The target was a bacteriocin immunity protein from Lactococcus taiwanensis, a type of protein that protects bacteria against their own antimicrobial peptides. Its binding site comprised helical segments and adjoining loops, where nonpolar side chains lay beside exposed backbone groups.

Target sequence: MFDKKRRISKEAQELLTEVYDFILEDNLRDKERQIGLLAKNDLEKGRYTIAVLTQLRASLQREALNMPLSPQALAFYKRLAPRINKMAPLGTNRGNMMVGRSYLD

Starting nanobody (VHH) sequence: EVQLVESGGRLVRTGGSLRLSCAASGFTSSPYNMGWFRQAPGKEREVVAAIISYIDMTWHADFVKGRFTISRDNAKNTVYLQMNSLKPEDTAVYYCAAKVVVSWGDYKTYWGQGTQVTVSS

Residues were numbered sequentially along each chain, not by an antibody scheme. Each mutant was compared with the baseline, the best design up to that point. All structures and effects described here were model-based predictions, untested by experiment.

## Mutant Y54I/M57L

For the Y54I/M57L mutant, the predicted strength of binding shrank. In the binder's CDR2, Tyr54 had rested against target Pro68 and Leu74 and hydrogen-bonded to the Leu69 backbone, while Met57 had met target Gln61. Isoleucine has no hydroxyl for such a bond, but the mutant could not be placed reliably, so the cause remained uncertain.

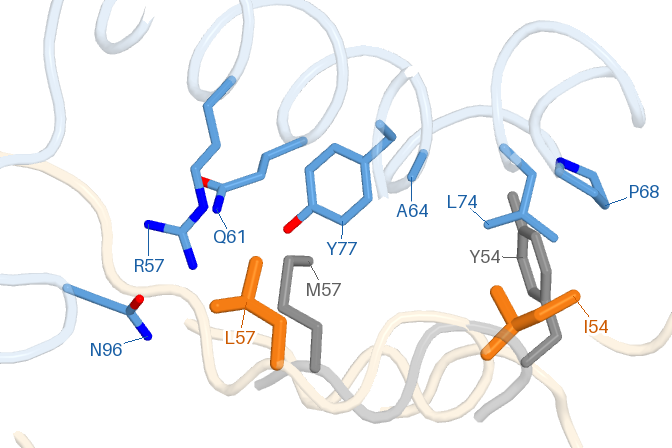
Y54I/M57L is shown near target Gln61, Pro68 and Leu74, with old side chains gray, new ones orange and target residues blue. Dashes in these pictures mark polar contacts in a single prediction; the text counts only contacts that most of the models share.

## Mutant Y32I/Y54N

Carrying Y32I/Y54N, the binder formed a weaker modelled interaction than the baseline. Tyr32 in CDR1 had lain against target Met67 and Pro68 and hydrogen-bonded to the Asn66 backbone. No trustworthy pose emerged, although removing both rings plausibly left target Pro68 poorly covered.

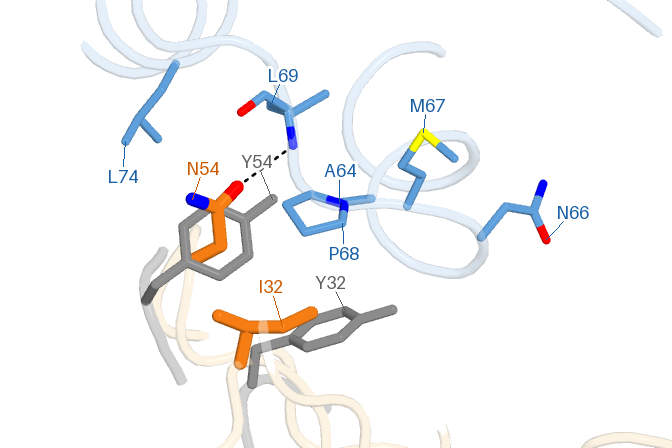
Y32I/Y54N is shown beside target Asn66, Met67, Pro68 and Leu69.

## Mutant Y32T/I55G

The binder was altered by Y32T/I55G, and its predicted grip loosened. Ile55 in CDR2 had contacted target Tyr77. Glycine offers no side chain in its place and makes a loop more flexible, either of which may have mattered, though the new geometry was unresolved.

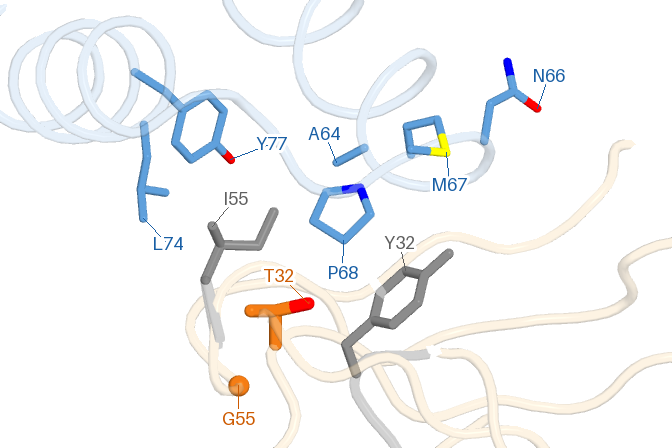
Y32T/I55G is shown with target Met67, Pro68 and Tyr77.

## Mutant Y54V/W59L

With Y54V/W59L, computed binding strength fell. Trp59 in CDR2 had leaned on target Leu65. Both substitutions exchanged a broad aromatic ring for a smaller aliphatic group, possibly reducing the buried surface, but the model gave no dependable arrangement to check this against.

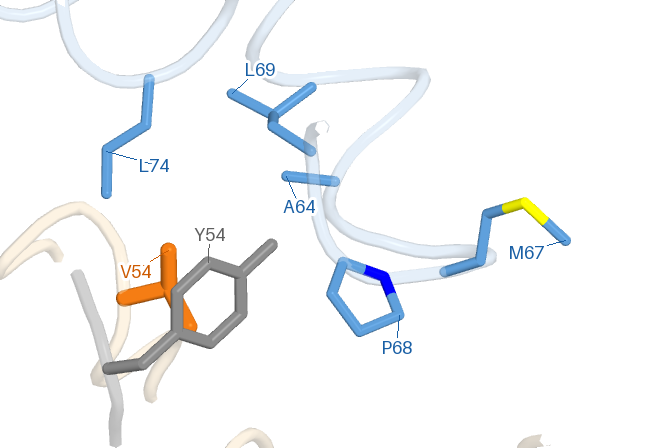
Y54V is shown near target Pro68, Leu69 and Leu74.

## Mutant Y32D/W59L

The binder bearing Y32D/W59L was predicted to engage the target more weakly than the baseline. Its placement was uncertain. In the original pose, aspartate would have brought a charge beside target Met67 and Pro68, nonpolar neighbours that offer little compensation for shedding water.

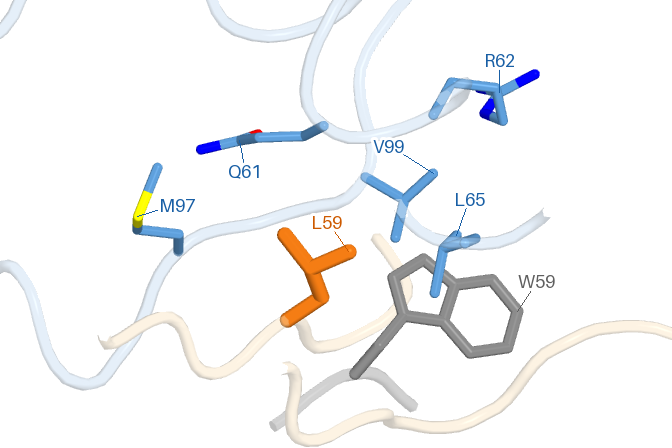
W59L is shown alongside target Gln61, Arg62 and Leu65.

## Mutant Y32T/W59Y

After the Y32T/W59Y substitutions, the modelled grip stayed about as it was. Binder Thr32 only grazed target Pro68, whereas Tyr59 preserved the contact with target Leu65. Binder Asn33 gained a hydrogen bond to the target's Ala64 backbone, and binder Tyr107 reached Pro68, perhaps offsetting the lost ring. The tolerance of Thr32 here cast suspicion on I55G in the earlier pair. Neither substitution was retained.

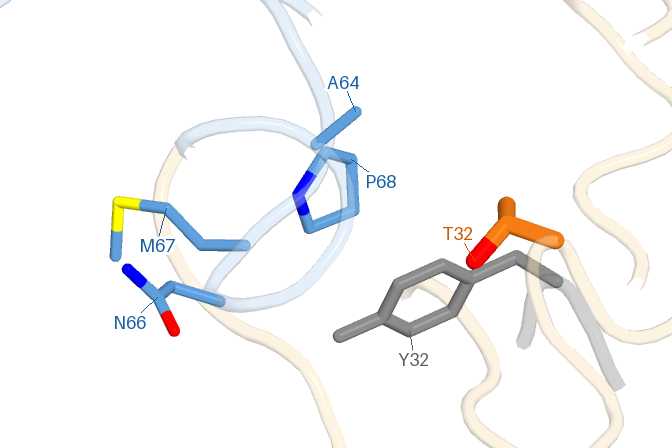
Y32T is shown next to target Asn66, Met67 and Pro68.

## Mutant Y32E/Y54G

For Y32E/Y54G, predicted affinity declined. The tyrosines that had flanked target Pro68 and bonded to the nearby backbone gave way to a carboxylate and a residue without a side chain. Lost packing was a likely cause, although the complex could not be modelled with confidence.

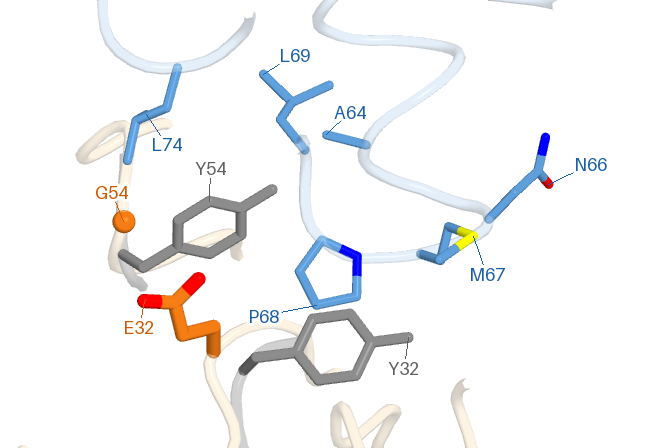
Y32E/Y54G is shown around target Asn66, Pro68 and Leu74.

## Mutant Y54V/M57L

Carrying Y54V/M57L, the binder made a weaker computed interaction than the baseline. Its contacts could not be assigned. Valine is short and branches close to the backbone, so it may have failed to reach target Pro68 and Leu74 as tyrosine had, but its effect was inseparable from that of M57L.

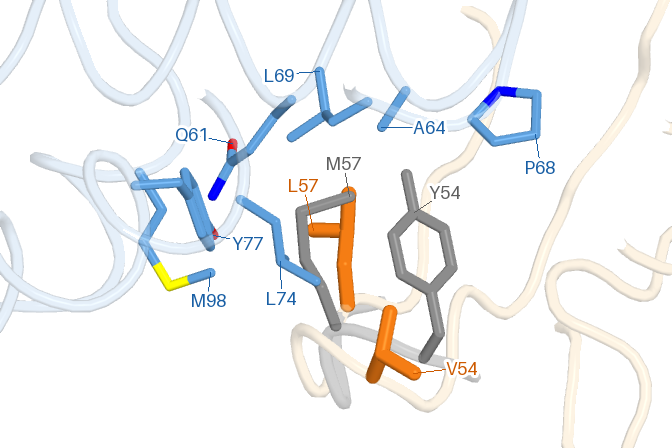
Y54V/M57L is shown with target Gln61, Pro68 and Leu74.

## Mutant M57D/W59L

Introducing M57D/W59L left the predicted grip essentially unchanged. Where methionine had simply touched target Gln61, binder Asp57 formed a salt bridge with target Arg57 and hydrogen bonds with Gln61 and Tyr77. Binder Leu59 met Gln61 instead of Leu65, which gained a contact with binder Val47 but lost its backbone hydrogen bond from binder Lys99. The polar gains may have merely balanced that loss and the cost of desolvating aspartate. The starting design remained the baseline.

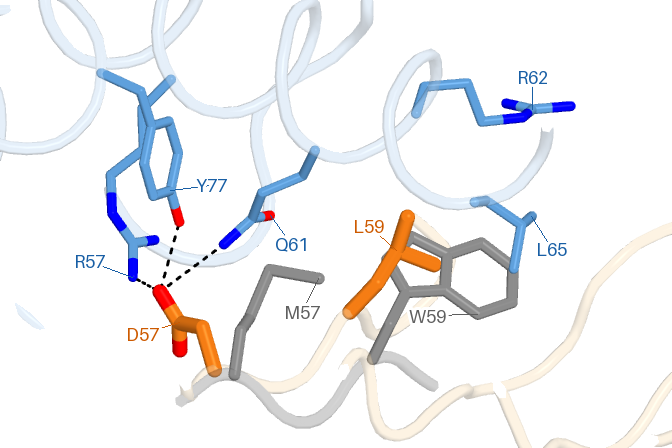
M57D/W59L is shown among target Arg57, Gln61, Leu65 and Tyr77.

## Mutant N33E/K99Q

For the N33E/K99Q mutant, modelled binding strength decreased. Asn33 in CDR1 and Lys99 in CDR3 had both hydrogen-bonded to the backbone of target Leu65. Charged glutamate cannot donate a bond to a carbonyl, and glutamine is shorter than lysine, but without a reliable pose these explanations were tentative.

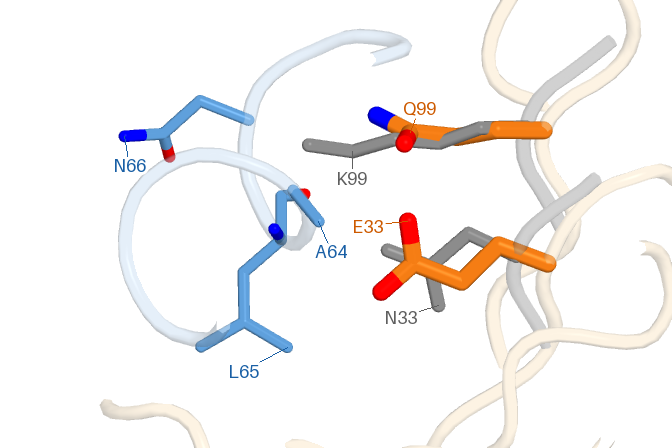
N33E/K99Q is laid onto the earlier design's pose beside target Ala64, Leu65 and Asn66.

## Mutant Y32S/Y54R

With Y32S/Y54R, the interaction was expected to be weaker than that of the baseline. No convincing binding mode was found. A small polar serine and a charged arginine were probably poor replacements for rings that had covered target Met67, Pro68 and Leu74.

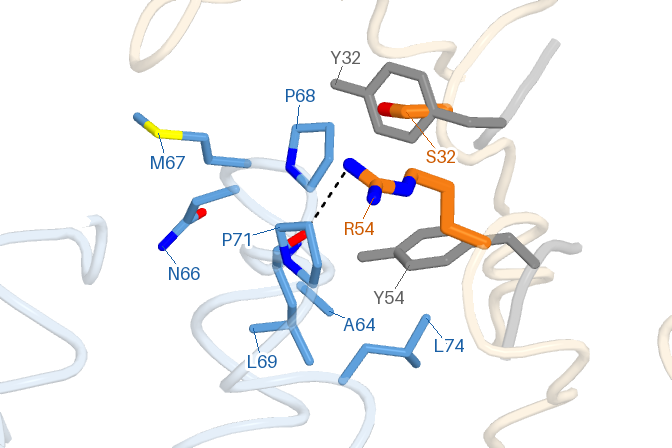
Y32S/Y54R is shown near target Met67, Pro68 and Leu74.

## Mutant G105D/Y107W

The binder was altered by G105D/Y107W, and its predicted grip tightened. In CDR3, Tyr107 had contacted target Met67; the larger Trp107 also covered Pro68 and hydrogen-bonded to the Asn66 backbone. Position 105 exchanged a glancing contact with target Met67 for one with Arg29, which also gained a hydrogen bond to the backbone of binder Trp104. Binder Tyr54 packed less on Pro68, and Lys99 lost its bond to Leu65.

An indole, combining a wide nonpolar face with a hydrogen-bond donor, seemed well suited to this loop, though aspartate may also have helped near the positive Arg29. The mutant became the baseline.

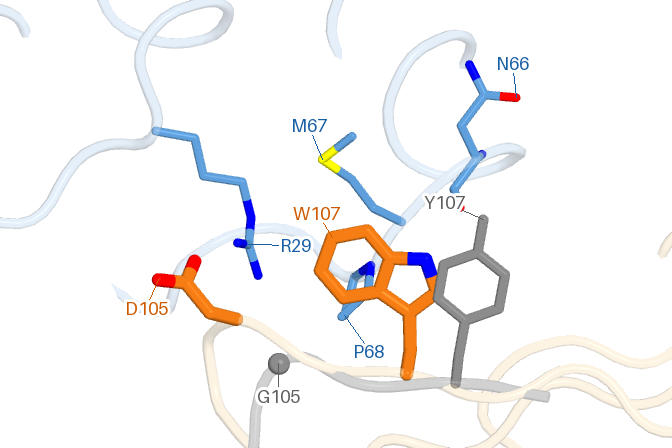
G105D/Y107W is shown with target Arg29, Asn66, Met67 and Pro68.

## Mutant N33V/M57F

For N33V/M57F, the computed strength of binding grew. Binder Val33 replaced a hydrogen bond to the target's Leu65 backbone with packing against that residue. Phe57 kept methionine's contact with target Gln61, which binder Ile55 now reached too. Better nonpolar coverage of the helix could explain the gain, but neither substitution was tested alone. Both were carried forward.

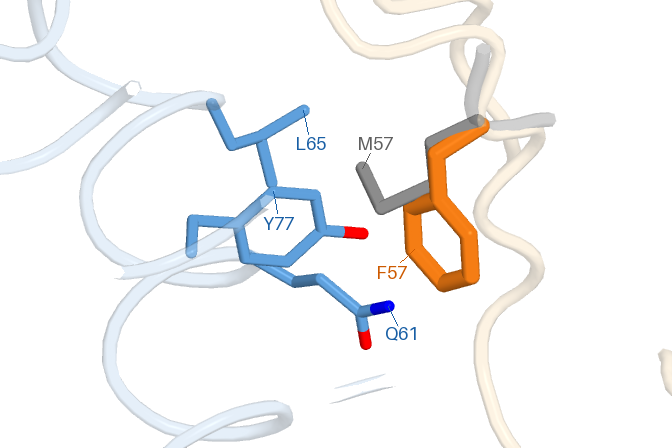
M57F is shown beside target Gln61, Leu65 and Tyr77.

## Mutant Y54L/V101T

Carrying Y54L/V101T, the binder formed a stronger predicted interaction than the baseline. Leu54 only brushed target Leu69 and Leu74, giving up tyrosine's packing and backbone hydrogen bond, and Thr101 in CDR3 scarcely reached target Pro68, against which valine had packed. Binder Lys99 gained packing against target Leu65, but the contacts did not readily explain the improvement. This mutant became the baseline.

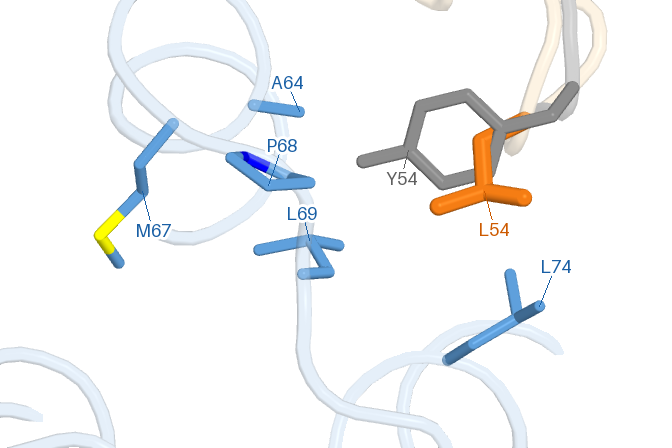
Y54L is shown close to target Pro68, Leu69 and Leu74.

## Mutant L54Y/W104S

The L54Y/W104S substitutions loosened the modelled grip greatly. Restored Tyr54 again met target Leu69 and Leu74 and bonded to the Leu69 backbone, while binder Lys99 reverted from packing to hydrogen bonding at Leu65. Ser104, however, made no lasting contact, whereas Trp104 had lain against target Asn27, Arg29 and Ser70 and bonded to Arg29 through its backbone. Since earlier baselines had accommodated Tyr54, losing the tryptophan was the likelier cause. The baseline was kept.

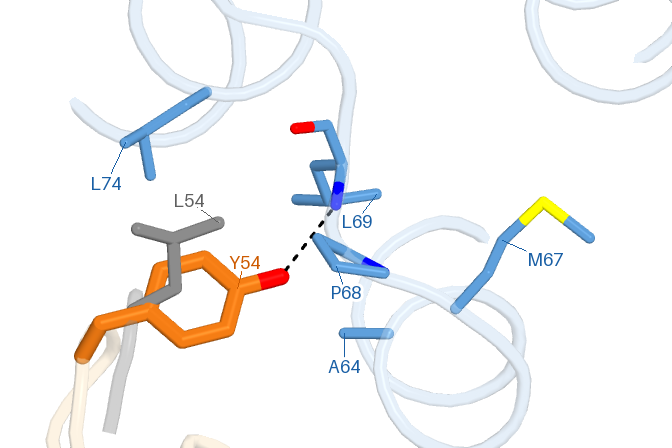
L54Y is shown alongside target Pro68, Leu69 and Leu74.

## Mutant Y32I/W104L

For Y32I/W104L, predicted binding strength dropped sharply. The rings that had met target Met67 and Pro68, and the patch around Arg29, were both removed, and no credible pose remained. Hydrophobicity alone was apparently insufficient at one or both positions, and the substitutions were discarded.

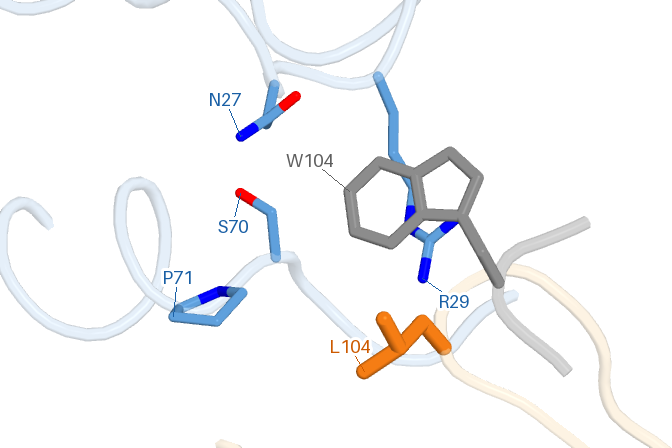
W104L is laid onto the earlier design's pose near target Asn27, Arg29 and Ser70.

## Interface preferences

The best design combined N33V/Y54L/M57F/V101T/G105D/Y107W. It was predicted to bind far better than the start, with moderate confidence in its interface.

Final sequence: EVQLVESGGRLVRTGGSLRLSCAASGFTSSPYVMGWFRQAPGKEREVVAAIISLIDFTWHADFVKGRFTISRDNAKNTVYLQMNSLKPEDTAVYYCAAKVTVSWDDWKTYWGQGTQVTVSS

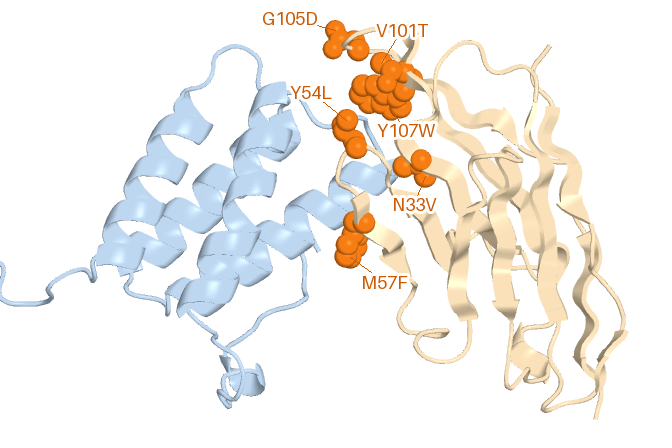
The whole final complex is shown with the target pale blue, the binder pale orange and side chains differing from the start as orange spheres.

The predictions favored aromatic coverage of the target's loops: binder Tyr32 and Trp107 over Met67 and Pro68, and Trp104 against Asn27, Arg29 and Ser70. On the helices they favored largely nonpolar packing, with binder Val33, Ile52, Trp59 and the long Lys99 side chain around Leu65, Phe57 on Gln61, and Ile55 against Gln61 and Tyr77. Binder position 54 accommodated tyrosine or, alongside Thr101, leucine.

Because substitutions came in pairs, individual preferences remained inferences. The predictions argued most strongly against mutants that replaced Trp104, and also against those with glycine at 55, an acidic residue at 32, or both Tyr32 and Tyr54 replaced together. Extra hydrogen bonds or a salt bridge did not ensure better predicted binding; the favored design kept broad rings on the loops and close packing around target Leu65.